A surface made mostly of loops poses an awkward chemical problem: a binder must satisfy backbone groups and scattered charges of both signs, with few large hydrophobic side chains to bury. That was the character of this site on a cysteine-rich small domain-containing protein from Bacillota.

Target sequence: MGKHRRDFETENFKFVQNRACEYFPCHKGVPEDKFNCLFCFCPLYMLKDECGGNYEVKNDIKDCTNCAIPHSPGGYDYIMSKMDEVIKRGSDF

Starting nanobody (VHH): QVQLVESGGGLVQAGGSLRLSCAASGFISSRYGGYWYRQAPGKEREWVAAINSRIDFIEYADSVKGRFTISRDNAKNTVYLQMNSLKPEDTAVYYCYVEDTGNYWGQGTQVTVSA

Computed backbone of the complex, before any changes:
Amino acid sequence: MGKHRRDFETENFKFVQNRACEYFPCHKGVPEDKFNCLFCFCPLYMLKDECGGNYEVKNDIKDCTNCAIPHSPGGYDYIMSKMDEVIKRGSDF
Amino acid sequence: QVQLVESGGGLVQAGGSLRLSCAASGFISSRYGGYWYRQAPGKEREWVAAINSRIDFIEYADSVKGRFTISRDNAKNTVYLQMNSLKPEDTAVYYCYVEDTGNYWGQGTQVTVSA
Repeated sequence: MGKHRRDFETENFKFVQNRACEYFPCHKGVPEDKFNCLFCFCPLYMLKDECGGNYEVKNDIKDCTNCAIPHSPGGYDYIMSKMDEVIKRGSDF
Repeated sequence: QVQLVESGGGLVQAGGSLRLSCAASGFISSRYGGYWYRQAPGKEREWVAAINSRIDFIEYADSVKGRFTISRDNAKNTVYLQMNSLKPEDTAVYYCYVEDTGNYWGQGTQVTVSA
């Protein structure tokens, strides 16, 4: 997963904010100035009930509408800490 | 249909400690996200800390890192905020916020830190 990168003065690759989004900010559990849109479509969806997020199951579909983790300041690191499992599940042909 | 009750606020001298509790009742899922906010007089409500249901996602505002600890007891549906090394700048009404099927706020508990 991913290439080794070191010695950057910043970590801009971890964050993007789309203030022009009609739904921005779509959650109140996150401070607006740190609201991250990078993982708006969260890769941890693949982890079903093991993602650690807030979800409901509606008509056999996992609904993450009320989950603020991907938008949180620490959301990038949290998601990336679980990405090995996401990749494993996505690679199981 | 979720009710949140904060407790544990009060008056404390600088350098002291307080532990806030937020007990959730009603139709709350086991997956809810727990949060603390605070609002000082004349200021905007400010996010303080967050904790997820699995207790493997925990965040703090820069102003409280190293001094405050968020935790939860899932058997009691209760979220806690241990506040150590309190400063006069921590004086605020502290609000519990819970993210579940909806968004729920407590009524707040006053914390006052005297010099």

Every structure and outcome here was computed by prediction, and none was measured. Numbering runs sequentially along each chain rather than by an antibody scheme.

## Step 1: Asp56

The prediction for D56W was worse binding than the starting design. In CDR2, the binder's Asp56 had packed against and hydrogen-bonded to target Tyr78 while forming a salt bridge with target Lys82. Tryptophan offered bulk without the charge, and the variant could not be placed reliably.

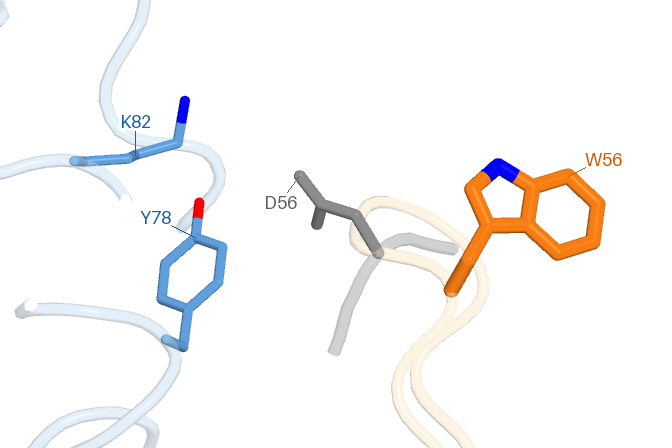
D56W beside target Tyr78 and Lys82, with the old side chain gray, the new one orange and target residues blue. Here and below, any dashes link polar atoms that lie close in one sampled model; some don't hold up in repeat predictions, and the text doesn't count them.

## Step 2: Arg31

With R31I, the complex was expected to be less stable. The CDR1 arginine had lain against target Tyr55 and hydrogen-bonded to its backbone. An isoleucine side chain cannot donate that bond, a plausible cause, although the new pose was uncertain.

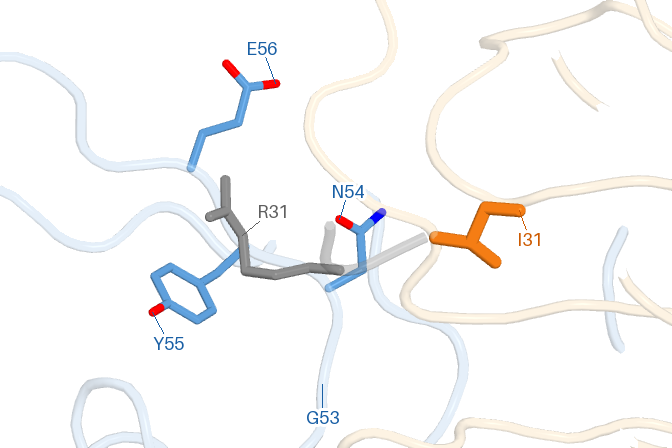
R31I laid onto the earlier pose, near target Asn54 and Tyr55.

## Step 3: Ser29

S29I in CDR1 weakened predicted binding. The serine had only grazed target Asn54, and no dependable pose emerged for isoleucine, so the contacts did not explain the loss.

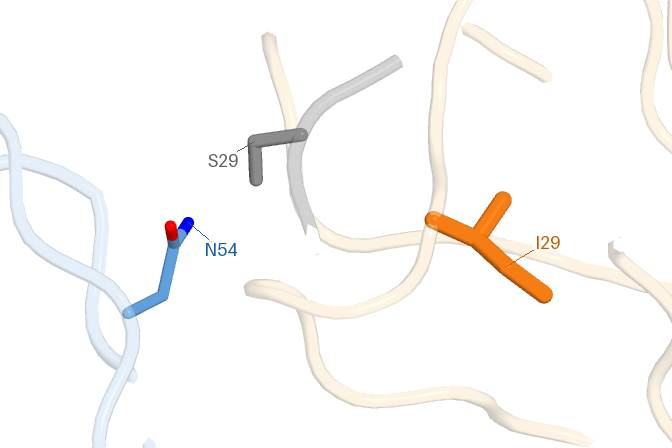
S29I superimposed on the earlier pose, beside target Asn54.

## Step 4: Asp56

Introducing D56G loosened the binder's modelled grip. Glycine left no side chain to meet target Tyr78 and Lys82, and the binding geometry became uncertain. Crowding alone therefore seemed an unlikely explanation for this position's sensitivity.

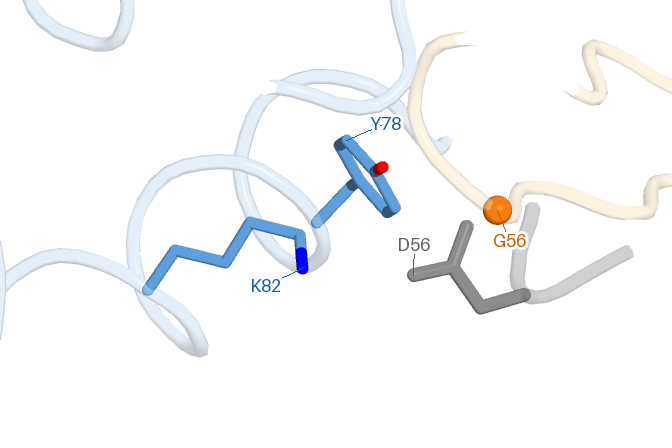
D56G laid onto the earlier pose, with target Tyr78 and Lys82.

## Step 5: Tyr97

The Y97H variant was predicted to bind less tightly. This CDR3 tyrosine had rested on target Lys28 and Gly29. The smaller histidine may have covered that loop less well, but there was no trustworthy pose to check.

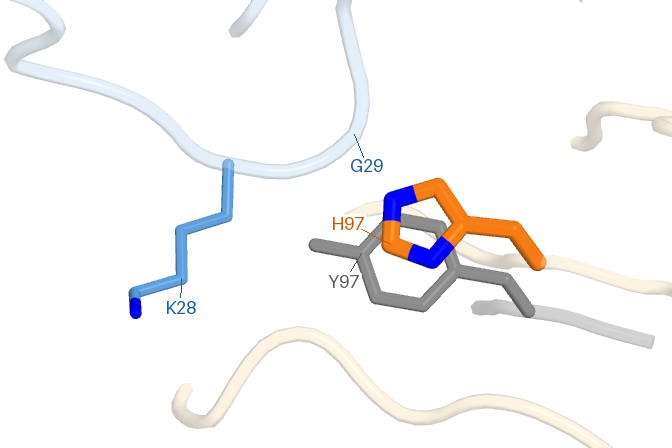
Y97H beside target Lys28 and Gly29.

## Step 6: Asn103

For N103D, the computed verdict was better binding. The CDR3 asparagine had made no steady contact, whereas aspartate formed a salt bridge with target Lys28. Adding charge at nearly constant size apparently recruited the lysine, and this variant became the working design.

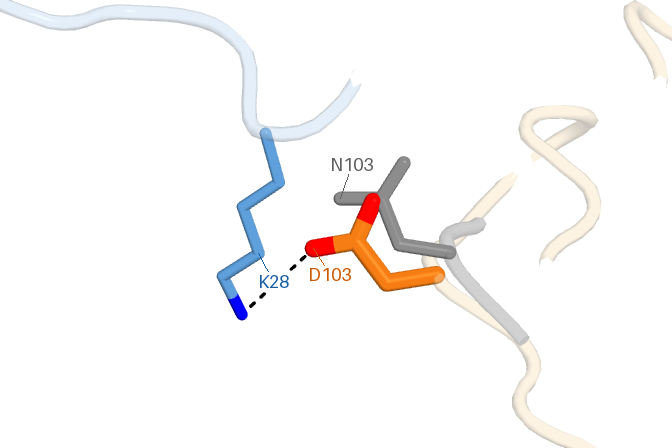
N103D beside target Lys28.

## Step 7: Asp56

With D56R, the complex was expected to be far less stable than with the working design. A positive side chain replaced the acidic partner of target Lys82, and no convincing pose remained. Repulsion probably compounded the lost salt bridge, especially with the binder's Arg54 already near that lysine.

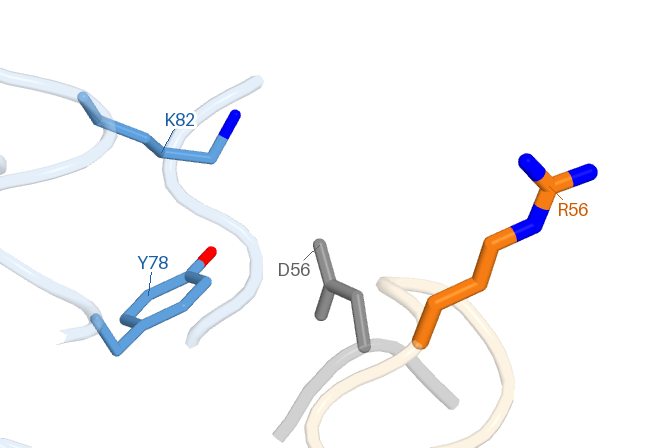
D56R with target Tyr78 and Lys82.

## Step 8: Phe57, Glu99 and Asp100

F57W + E99Q + D100E weakened predicted binding. In CDR2, Phe57 had packed against target Ile69, Ser72, Gly74 and Tyr78. In CDR3, Glu99 had hydrogen-bonded to target His27 and the Ala68 backbone, while Asp100 used its own backbone to bond with target Asn54 and Asn66. These conservative replacements together left the pose unresolved, and none could be blamed individually.

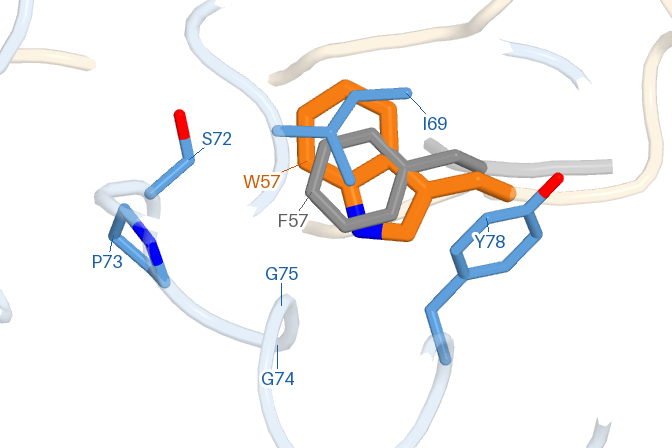
F57W among target Ile69, Ser72, Gly74 and Tyr78.

## Step 9: Arg31

Putting R31M into the working design loosened its modelled hold. Methionine kept much of arginine's length and flexibility, yet gave no reliable placement. Taken with isoleucine, this suggested that the polar tip, which had bonded to the backbone of target Tyr55, mattered.

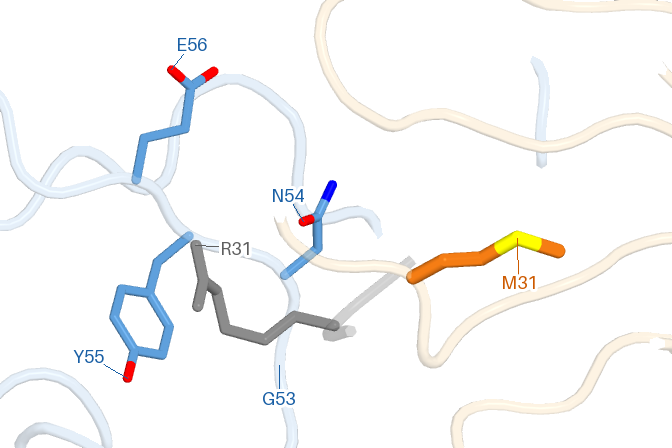
R31M overlaid on the earlier pose, near target Asn54 and Tyr55.

## Step 10: Arg31, Tyr32 and Glu99

The R31G + Y32H + E99D variant was predicted to bind less tightly. It removed the arginine lying on target Tyr55, altered a CDR1 residue that merely brushed target Asn54, and shortened the acid reaching target His27. The pose was doubtful, and the effects could not be separated.

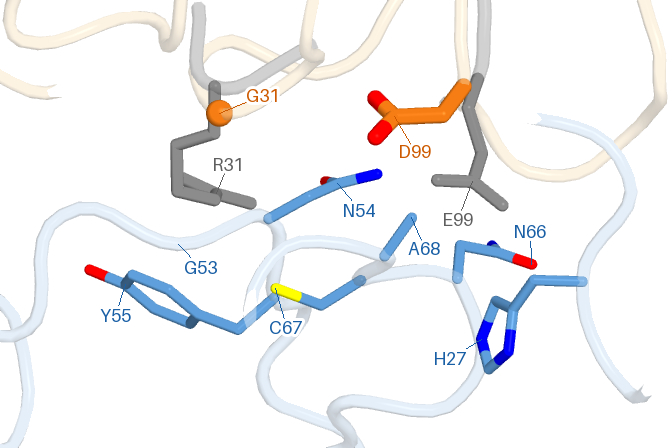
E99D and R31G, with target His27, Tyr55, Asn66 and Ala68.

## Step 11: Thr101

The prediction for T101R was better binding. Like threonine, this CDR3 arginine packed against target Glu56 and bonded through its backbone to target Asn66, but it added a salt bridge to the glutamate. Elsewhere, binder Ser29 and Arg31 gained contacts with target Asn54, and binder Glu99 settled against target His27, while binder Asp100 lost its backbone bond to target Asn66. T101R joined N103D in the working design.

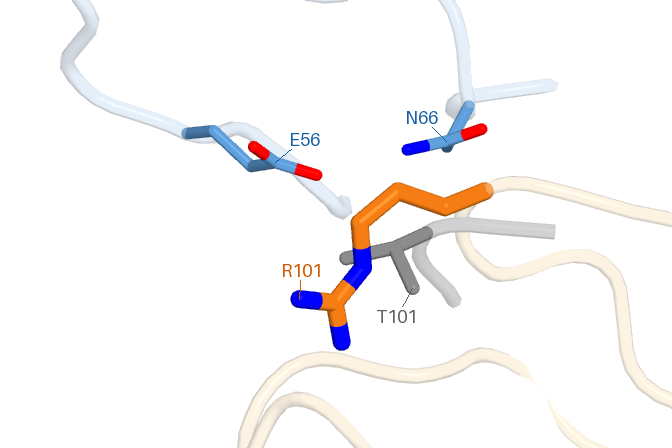
T101R beside target Glu56 and Asn66.

## Step 12: Arg101

With R101N, the complex was expected to be about as stable as before. Asparagine gave up the salt bridge but hydrogen-bonded to target Glu56 and Asn66, keeping the backbone bond too. A suitable polar contact thus seemed sufficient without a positive charge. The working design kept arginine.

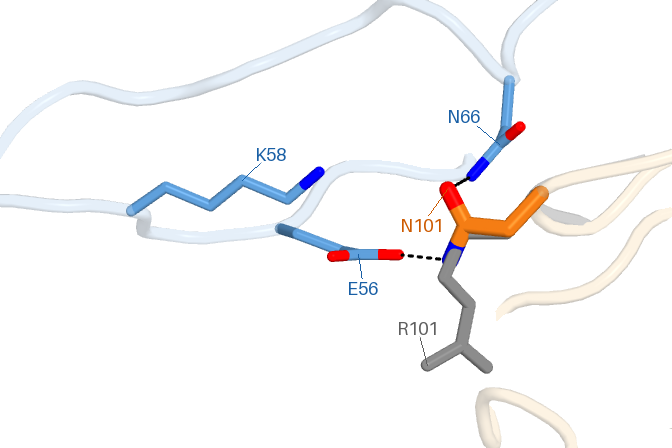
R101N near target Glu56, Lys58 and Asn66.

## Step 13: Tyr35, Ile55 and Phe57

Y35R + I55G + F57Y strengthened predicted binding. In CDR1, Tyr35 had simply rested on target Gly29; arginine added hydrogen bonds to that residue's backbone and to target Ser72. Binder Tyr57 kept the ring against target Ile69 and Tyr78 and gained a bond to the Pro73 backbone. Binder position 55, in CDR2, made no lasting contact either way.

In the binder's framework, Tyr37 shifted its hydrogen bond from the backbone of target Lys28 to that of Gly29, and Trp47 reached target Pro73. Binder Glu59 lost its bond to target Gly74, and binder Tyr97 its packing on target Lys28. Better pairing with the loops may explain the gain, but the credit belonged to the set, which was carried forward whole.

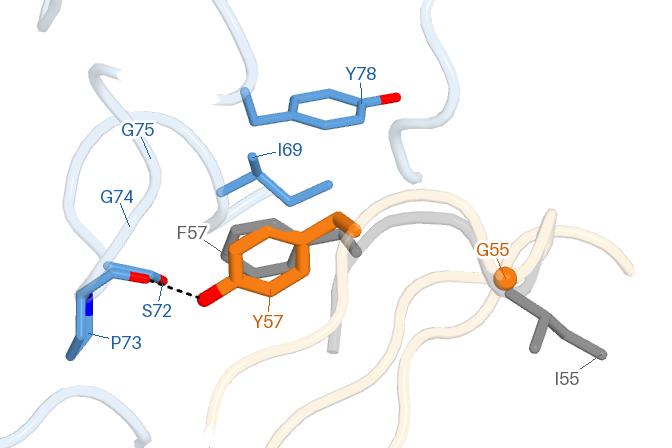
F57Y and I55G, with target Ile69, Pro73 and Tyr78.

## Step 14: Tyr97

Grafting Y97F onto the working design greatly loosened its modelled grip. Phenylalanine still lay against target Gly29 but lacked the hydroxyl that by now bonded to its backbone. Hydrogen bonds also vanished from binder Ser29 and Asp100 to target Asn54, and from the binder's Arg101 backbone to target Asn66. The hydroxyl may therefore have helped align the wider interface.

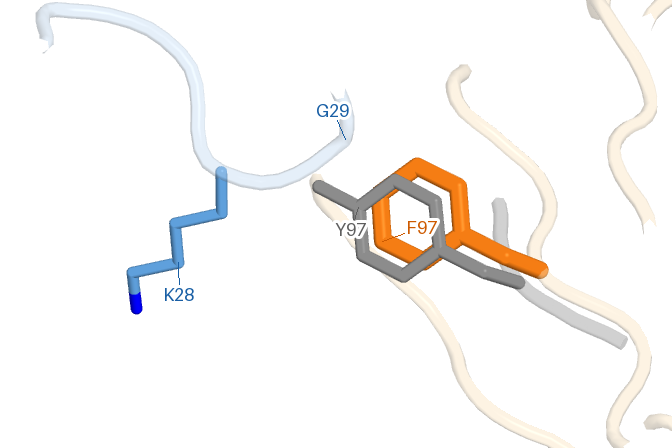
Y97F beside target Lys28 and Gly29.

## Step 15: Arg31, Arg35 and Asp103

The R31K + R35Y + D103S variant was predicted to bind far less tightly. It shortened the side chain on target Tyr55, removed the arginine bonding to target Gly29 and Ser72, and neutralized the partner of target Lys28. No credible pose emerged, and whether lysine alone would serve at binder position 31 stayed unknown.

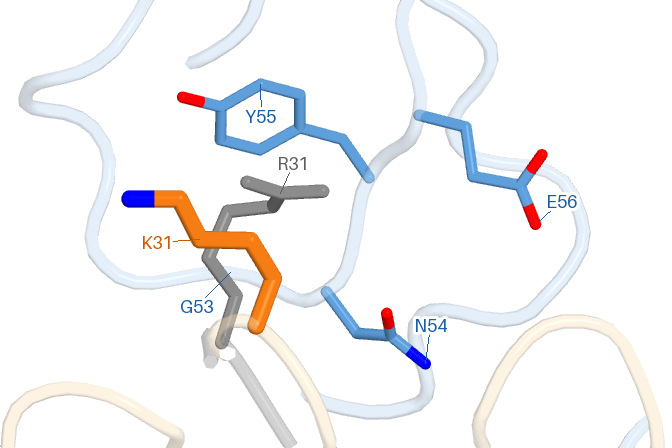
R31K near target Asn54 and Tyr55.

## Step 16: Asp56, Tyr57 and Arg101

For D56G + Y57F + R101T, the computed verdict was far worse binding. The binder gave up the groups that had bonded to target Lys82, the Pro73 backbone and Glu56, and its placement became unreliable. Earlier single replacements had favored Asp56 over glycine and Arg101 over threonine, so the drop said little about Y57F itself.

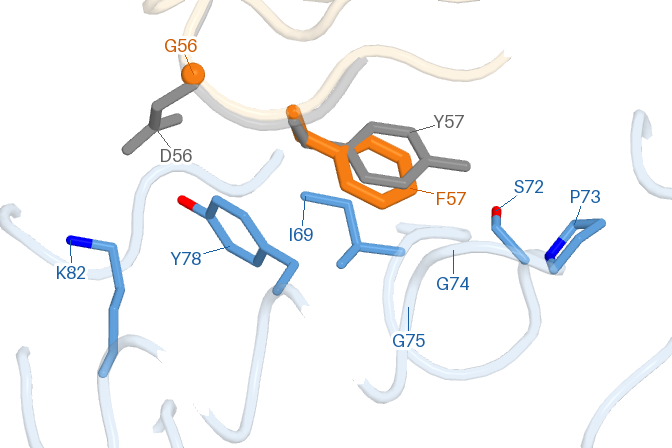
Y57F and D56G, with target Ile69, Pro73, Tyr78 and Lys82.

## Step 17: Arg35, Arg54 and Tyr57

With R35Y + R54L + Y57F, the complex was expected to be much less stable. Besides reversing part of step 13, this removed CDR2's Arg54, which had touched target Gly52 and bonded to the Glu50 backbone. Any relief of repulsion from target Lys82 was apparently outweighed, though the uncertain pose could not show by what.

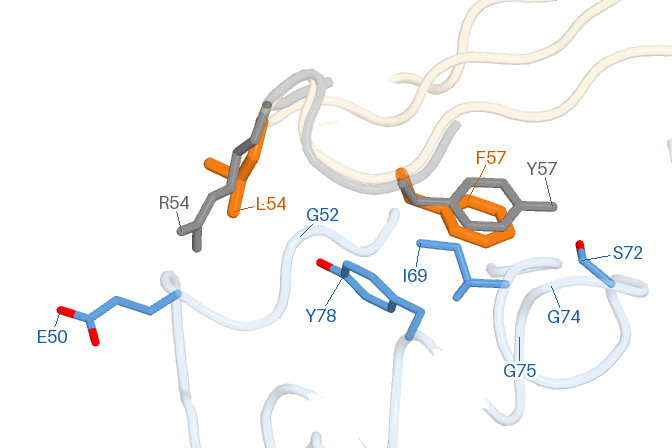
Y57F and R54L, with target Glu50, Gly52, Ile69 and Tyr78.

## Step 18: Tyr57

Y57S sharply weakened predicted binding. The tyrosine had covered target Ile69 and Tyr78 while reaching the Pro73 backbone. Serine kept a hydroxyl but probably lacked both the reach and the packing surface, and the variant found no well-defined pose.

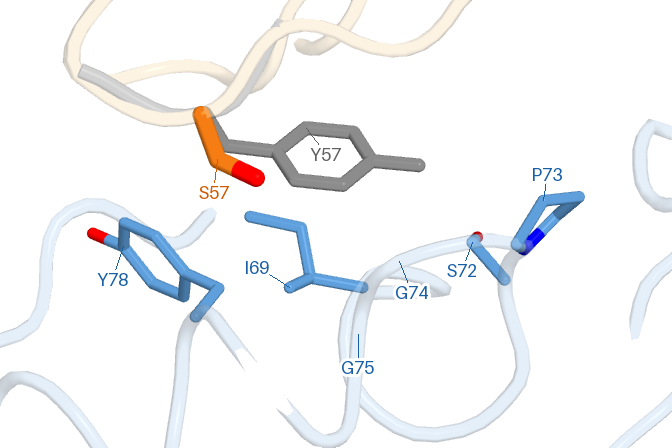
Y57S laid onto the earlier pose, near target Ile69, Pro73 and Tyr78.

## What the predictions favored

The best design came from step 13 and carried Y35R + I55G + F57Y + T101R + N103D. It was predicted to bind far better than the start, with moderate confidence in the modelled interface.

Final sequence: QVQLVESGGGLVQAGGSLRLSCAASGFISSRYGGRWYRQAPGKEREWVAAINSRGDYIEYADSVKGRFTISRDNAKNTVYLQMNSLKPEDTAVYYCYVEDRGDYWGQGTQVTVSA

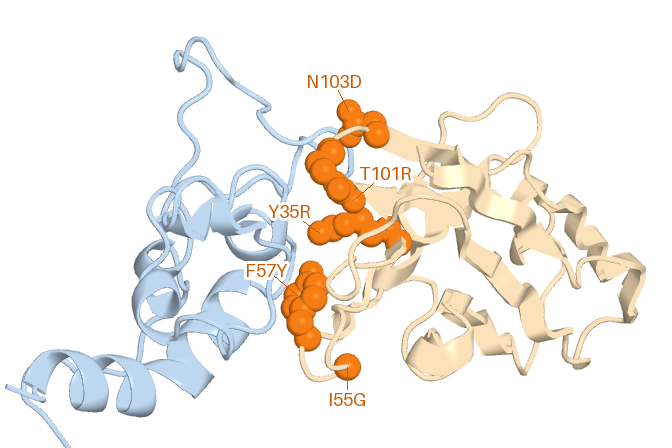
The final complex, with the target pale blue, the binder pale orange and side chains that differ from the start as orange spheres.

The predictions favored a binder with aspartate at 56, facing target Tyr78 and Lys82, and an aromatic ring at 57 over target Ile69 and Tyr78. They also favored side chains that both pack against loops and hydrogen-bond to their backbone: binder Arg31 at target Tyr55, and binder Tyr97 at target Gly29. Binder Arg35 and the Tyr57 hydroxyl fitted that theme, but were tested only in combinations. In CDR3, an acid at 103 suited target Lys28, and either arginine or asparagine at 101 suited target Glu56.

The changes to avoid in the binder, on these predictions, were removing or especially reversing the charge at 56, putting hydrophobic side chains at 29 or 31, dropping the ring at 57, and giving up the tyrosine hydroxyl at 97.